# Fitting a nanobody to a TipAS domain

An aspartate stands out on the TipAS antibiotic-recognition domain-containing protein from Bacillota. It sits beside a phenylalanine in a largely helical site, and two arginines of our starting nanobody form salt bridges with it. All structures and outcomes here are computed, with a modelled interface standing in for an assay.

Target sequence: MDFKAFDTRKIDEYRKQAKEQWGQTPAWKEYEEKSKGRTKEDEKQLGNDIMQLFVEFGAMKEMDPASEEVQKQVAKLQQLITDTCYICTNEILFGLGQMYAAGGDFTTNIDAVGGEGTAVFSAEAIKIYCGK

Starting nanobody (VHH): QVQLQESGGGLVQAGGSLRLSCAASGISLYLYIIAWYRQTPGKQRERIAIILISGRIKYVDSVKGRFTISRDDAKNTMYLQMNSLIPEDTAVYYCNLRFPLMPDGAEFWGRGTQVTVSS

This is the structural model for those sequences.
């Protein structure tokens, strides 16, 4: 029995609850408003800035995730999201970290940018930053 | 509001080709992970092609070499070029976007387009 599929009803309910919690939040509405003001060039720059942040996280993988340098890197990610998308509270940021380390497409994308293990390292650093 | 509209499906003879399009409005595709899925009746929806934000492209084995995913950022549209079609490719095809800067992934689906491959 595949452990990820032991009860598909619970997985579907969790996804529905997560969408209801986040899809109607002020953060989603803020993102929609900020994206109206962005040019294609702004969006390319944002994408490059995100990729660069994860390149930098990847270069820190051998460091203590609680160290001042790594924690400053988490703050850079939070500030980038806040400046360009929506006010990224520690609650939201913690959720992003969990999503990044969940082993799906986001994990694969981050590790392709920063090297294997980057997503998990980033998530641990974020967890510490958010006081979890 | 975010809307995704697929087009280009239909009936095609085995060995033929189709090009599916998915036009996005309300968002720019550049920041999203974009993918094509397909679903046959009674089976789970299967992701068959994906473009990661890094630009890296992945396919499931059953379509490698026959299908090509691409995007045109100027038209805000993604594509699936489907060549050498076989009856097993018969399915409803869906485009999918996922945003990496929201915890729920801010996932969006098109309403789907039917592809039917006859022998």
């Amino acid at each position: 029995m595949d452990f990820k599929a032991f009860d598909t009803r619970k997985i579907d309910e969790y996804r529905k609850q997560a969408k209801e919690q986040w899809g109607q939040t002020p953060a989603w509405k803020e993102y929609e408003e900020k994206s109206k003001g962005r040019t294609k060039e702004d969006e390319k720059q944002l994408g490059n800035d995100i990729m660069q942040l994860f390149v930098e996280f990847g270069a820190m993988k051998e460091m203590d995730p609680a160290s001042e340098e790594v924690q400053k890197q988490v703050a850079k990610l939070q500030q980038l999201i806040t400046d360009t998308c929506y006010i990224c509270t520690n609650e939201i940021l913690f959720g992003l970290g969990q999503m990044y380390a969940a082993g799906g497409d986001f994990t694969t994308n981050i590790d392709a940018v920063g090297g294997e293990g980057t997503a998990v390292f980033s998530a641990e650093a974020i967890k510490i930053y958010c006081g979890k | 509001q975010v809307q995704l509209q697929e087009s280009g499906g239909g009936l095609v003879q085995a060995g033929g080709s189709l090009r599916l399009s998915c036009a996005a409005s309300g968002i720019s595709l550049y920041l999203y992970i974009i993918a094509w899925y397909r679903q046959t009746p009674g089976k789970q929806r299967e992701r068959i092609a994906i473009i990661l934000i890094s630009g890296r492209i992945k396919y499931v084995d059953s379509v490698k070499g026959r299908f090509t995913i691409s995007r045109d950022d100027a038209k805000n549209t993604m594509y699936l070029q489907m060549n050498s079609l076989i009856p097993e490719d018969t399915a409803v095809y869906y485009c999918n976007l996922r945003f990496p800067l929201m915890p729920d992934g801010a996932e969006f689906w098109g309403r789907g387009t039917q592809v039917t491959v006859s022998s």

Residues are numbered sequentially along each chain, without an antibody numbering scheme, which makes that aspartate the target's D105. Every substitution is in the binder, and each mutant is compared with the parent sequence, meaning the best design so far.

## CDR3 and the target's D105 patch

Binder F108, in CDR3, rests against target W28. How would F108->L change the interaction with the target?

Prediction: It would weaken it. Leucine still meets target W28, while binder F99 gains target C85 and binder P103 loses target G95. A phenyl ring may suit the flat tryptophan better, and F108 stays.

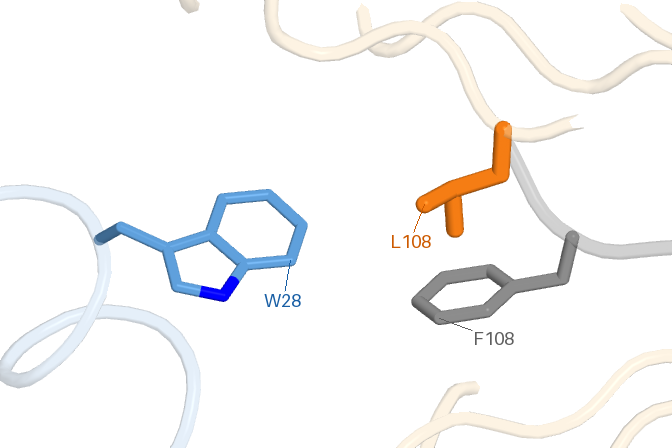
F108->L beside target W28, with the old side chain gray, the new one orange and the target blue. In every panel, a dashed line is a polar contact in that particular model; a bond that most other predictions lack is treated as absent in the text.

In CDR2, L52 lies against target N109 and S54 makes a backbone hydrogen bond to it. In CDR3, R98 pairs with target D105 and touches target F106. Is binding increased, decreased or unchanged by L52->N, S54->F and R98->H together?

Prediction: Decreased. The mutant cannot be placed reliably and is dropped. Mostly neutral histidine is probably a poor partner for aspartate, though any of the three substitutions could be responsible.

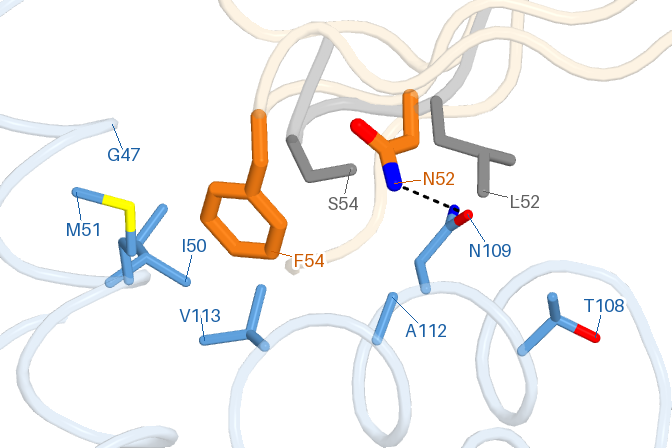
S54->F and L52->N, with target residues including M51, N109 and V113.

CDR1's I33 touches target D105 and F106, as does binder R98, while CDR3's E107 has no steady partner. Is a mutant with I33->L, R98->K and E107->G likely to gain or lose affinity?

Prediction: Likely to gain affinity, so all three enter the parent sequence. L33 additionally reaches target N109, K98 keeps the salt bridge, and G107 grazes target K19. Framework Y37 also gains a hydrogen bond to target D105. The patch seems to fit more closely, but no single substitution can take the credit.

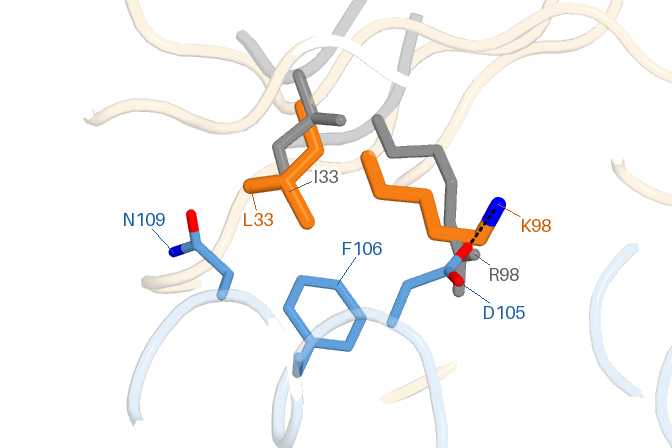
I33->L and R98->K beside target D105, F106 and N109.

## The tip of CDR3

Binder P103 nestles against target W22, I92 and L96. What is the net effect of P103->Y on binding?

Prediction: A large net loss, with no dependable model of the complex. Proline may brace the loop in a space too tight for tyrosine, and it is retained.

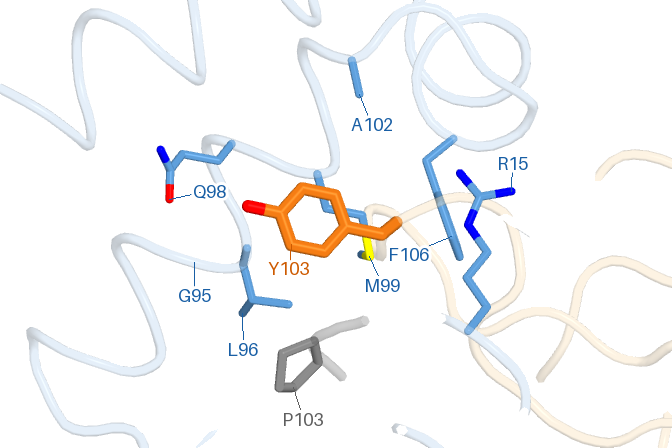
P103->Y laid onto the parent's pose, near target G95, L96 and M99.

Next along the loop, D104 only brushes target M99. How does D104->W alter the way the binder recognises the target?

Prediction: Recognition worsens sharply, and the binding geometry becomes uncertain. So light a contact does not explain the loss, although a bulky indole might disrupt the loop. D104 stays.

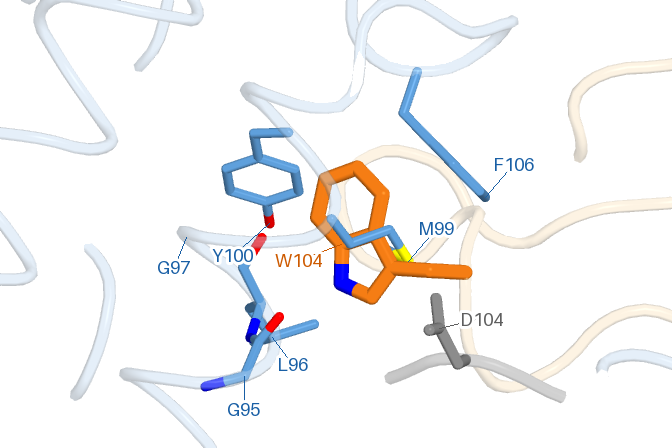
D104->W overlaid on the parent's pose, with target L96, M99 and Y100.

CDR1's L31 touches target E43 and L46. In CDR3, L101 sits among target I50, I81 and C85 and makes a backbone hydrogen bond to target Y86, while F108 meets target K19 and W28. How would L31->F, L101->K and F108->Y change the interaction?

Prediction: They would weaken it greatly, leaving no trustworthy placement, and none is kept. A charged lysine in a hydrophobic pocket is a plausible cause, but it is not tested alone.

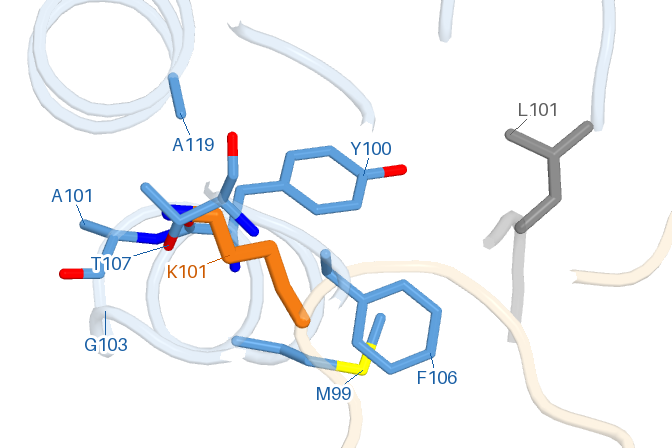
L101->K laid onto the parent's pose, with target M99, Y100 and F106.

Binder M102 lies against target W22, W28 and Y31. Does M102->E leave binding increased, decreased or unchanged?

Prediction: Greatly decreased, and no clear binding mode emerges. These aromatic rings probably prefer flexible, nonpolar methionine to a carboxylate that must shed water to join them. The parent sequence stands.

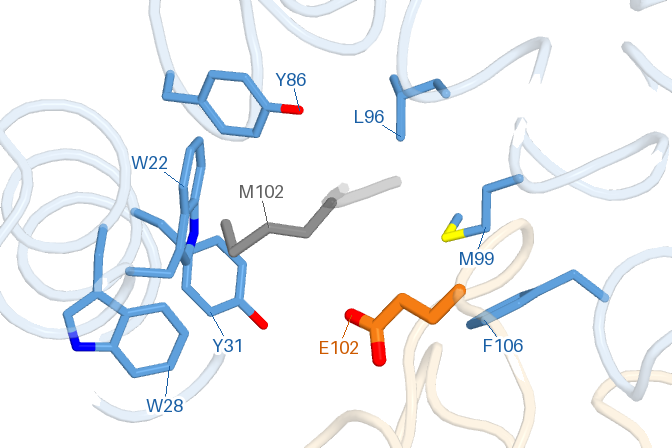
M102->E superimposed on the parent's pose, with target W22, W28 and Y31.

## CDR1 and its CDR3 neighbours

Binder L33 contacts target D105, F106 and N109. Is the L33->Y mutant likely to gain or lose affinity?

Prediction: Likely to gain affinity, and Y33 joins the parent sequence. It keeps target F106 and N109 but no longer leans on the aspartate. With no new partner to explain the gain, the ring may simply offer a broader packing surface.

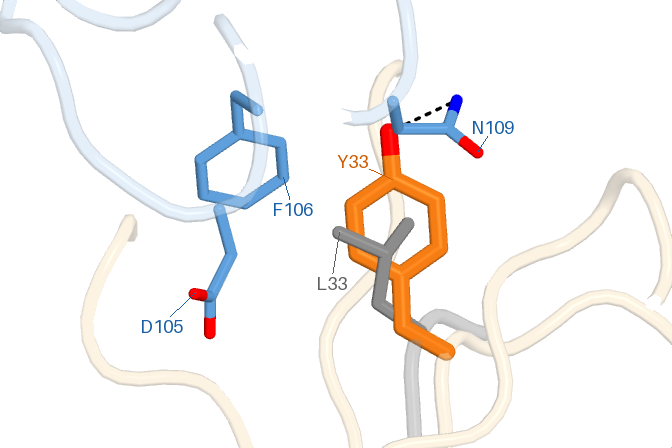
L33->Y beside target D105, F106 and N109.

Binder Y33 now rests on target F106 and N109. What is the net effect on binding of Y33->V?

Prediction: A large net loss, so tyrosine stays. Valine touches target F106 but loses target N109, suggesting that reach matters. Elsewhere, binder L52 replaces binder K58 against target T108, and binder F99 and L101 lose target I50 and C85, respectively.

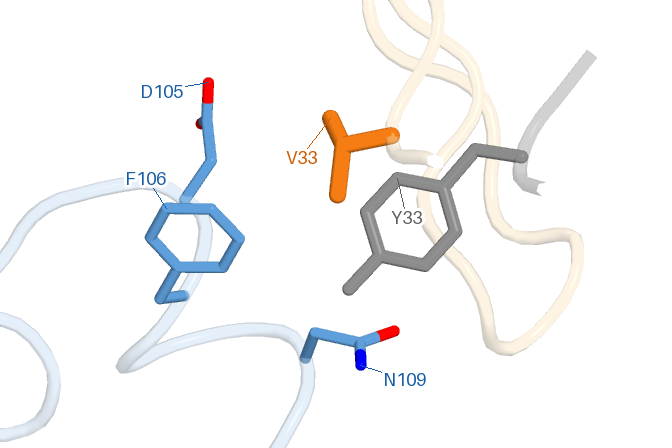
Y33->V with target D105, F106 and N109.

CDR1's I27 skims target Y31. In CDR3, F99 contacts target Y31, I50 and C85, and P103 meets target W22, I92 and L96. How do I27->M, F99->V and P103->N alter recognition?

Prediction: Recognition worsens severely. The mutant has no convincing placement and is discarded. Removing both an aromatic ring and a proline may undo CDR3's shape and packing, though the individual effects cannot be separated.

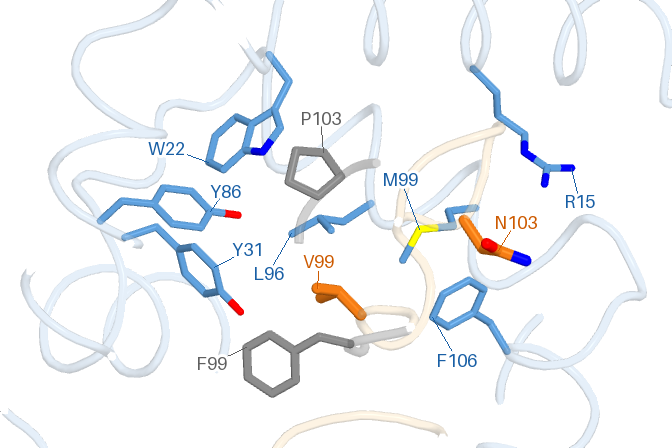
F99->V and P103->N laid onto the parent's pose, near target W22, Y31 and L96.

Binder Y33 covers target F106 and N109, while binder K98 touches the same phenylalanine and pairs with target D105. How would Y33->T with K98->R change the interaction?

Prediction: It would weaken it greatly. The complex cannot be modelled with confidence, and neither substitution is kept. Arginine forms the salt bridge in the starting design, so suspicion falls on threonine, which is short and branched like valine.

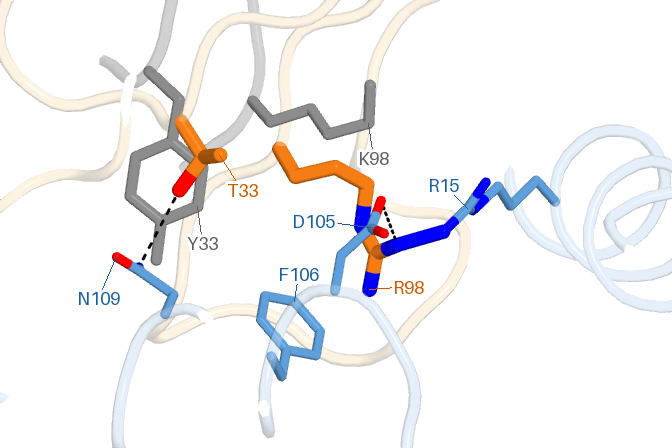
K98->R and Y33->T near target D105, F106 and N109.

CDR1's Y30 lies along target E43 and K44. Is binding increased, decreased or unchanged by Y30->S?

Prediction: Greatly decreased, with the binder's position left unresolved. Charged side chains have nonpolar stems that a ring can cover, and serine is probably too small to do so. Y30 remains.

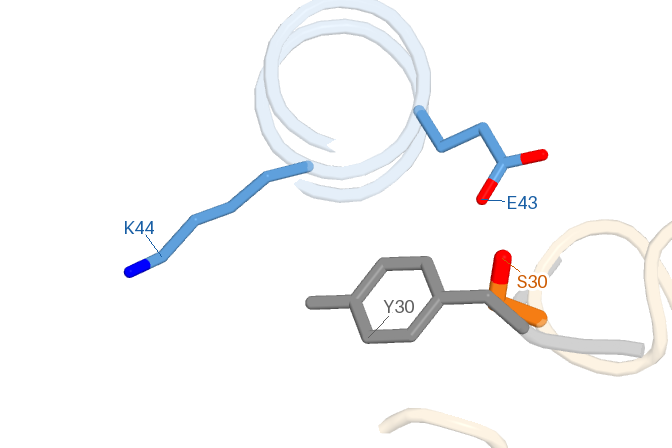
Y30->S overlaid on the parent's pose, beside target E43 and K44.

While binder Y30 rests on target E43 and K44, binder F108 now only grazes target W28. Is a mutant with Y30->F and F108->W likely to gain or lose affinity?

Prediction: Likely to lose affinity, so the parent sequence holds. F30 keeps both partners and W108 settles against target K19 and W28, while binder K58 loses target T108. These contacts do not clearly explain the decline.

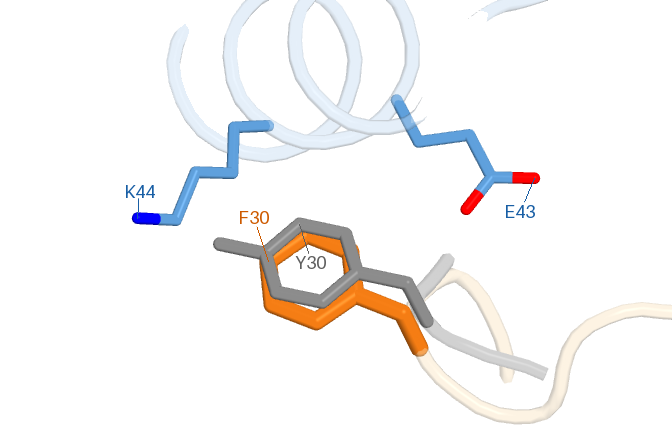
Y30->F beside target E43 and K44.

## CDR2 and the hydrophobic pocket

CDR2's I53 touches target M51 and makes a backbone hydrogen bond to target N109. What is the net effect on binding of I53->N?

Prediction: A net gain, and N53 is carried forward. The backbone bond survives, but the contact with target M51 goes, as do those of binder K58 with target T108 and binder P103 with target L96. Nothing in these contacts accounts for the improvement.

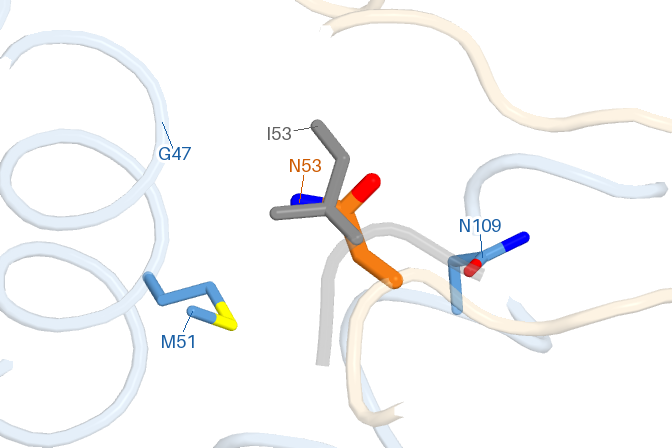
I53->N with target G47, M51 and N109.

CDR3's L101 occupies the pocket formed by target I50, I81 and C85, with a backbone hydrogen bond to target Y86. How does L101->V alter recognition?

Prediction: Recognition worsens sharply. Valine keeps the hydrogen bond and both isoleucines but misses target C85. Being hydrophobic is apparently not enough, as the pocket seems to need leucine's length too. L101 stays.

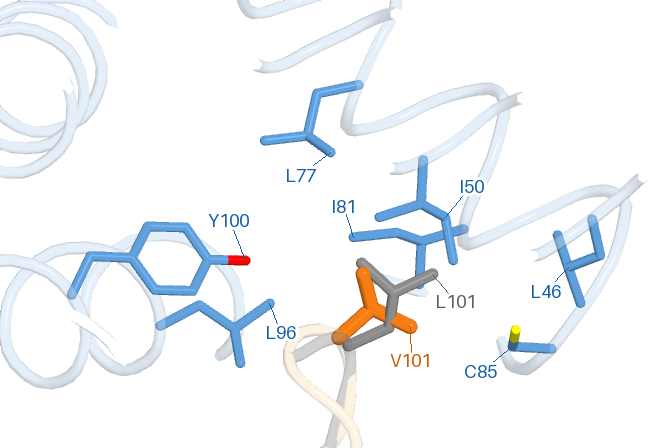
L101->V among target residues including I50, I81 and C85.

The binder's own I50, in CDR2, touches target D105, and CDR3's G107 brushes target W22. How would I50->F with G107->D change the interaction?

Prediction: It would strengthen it, and both are kept. The binder shifts, with F50 against target N109 and A112 and D107 lacking a steady partner. Binder S28 takes over target E43 from binder Y30, which gains target G47 and a hydrogen bond to target N48. Binder N53 loses its backbone bond to target N109, and binder P103 loses a contact with target Y86. The new seating may underlie the gain, and either substitution could drive it.

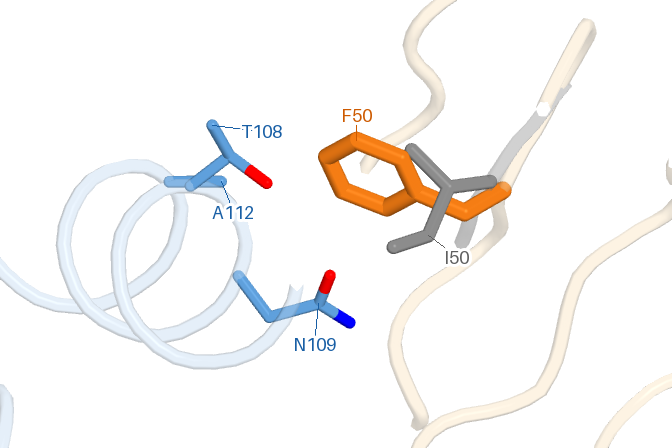
I50->F with the old binder laid onto the new pose, beside target T108, N109 and A112.

## The whole interface

The best design overall is: QVQLQESGGGLVQAGGSLRLSCAASGISLYLYYIAWYRQTPGKQRERIAFILNSGRIKYVDSVKGRFTISRDDAKNTMYLQMNSLIPEDTAVYYCNLKFPLMPDGADFWGRGTQVTVSS

It differs from the start by I33->Y, I50->F, I53->N, R98->K and E107->D. Its predicted binding is far better, and its interface is modelled with confidence.

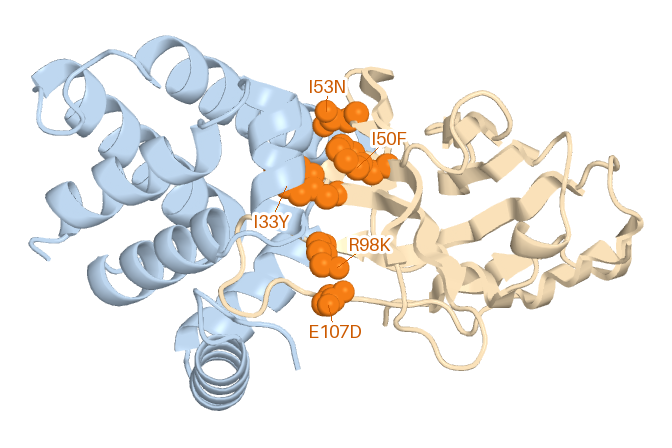
The final complex, with the target pale blue, the binder pale orange and side chains that differ from the start as orange spheres.

## What this target wants from a binder

The predictions favor a closely fitted, nonpolar CDR3 tip. That means leucine at 101 for the pocket of target I50, I81 and C85, and methionine at 102 against target W22 and Y31. Binder F99 and P100 add packing, though neither is tested alone. P103, D104 and F108 each outperform the replacement tried singly.

Around target D105, the favored design supplies positive charge from K98 and framework R47, plus a hydrogen bond from Y37. Aromatic side chains suit two CDR1 positions: Y33 over target F106 and N109, and Y30 along the target helix bearing K44 and N48. In CDR2, polar asparagine is preferred to isoleucine at 53, where it ends up bonded to the backbone of target G47. F50 is supported only together with D107.

The predictions argue against small side chains at binder positions 30 and 33, a shorter one at 101, negative charge at 102 and bulky rings at 103 or 104.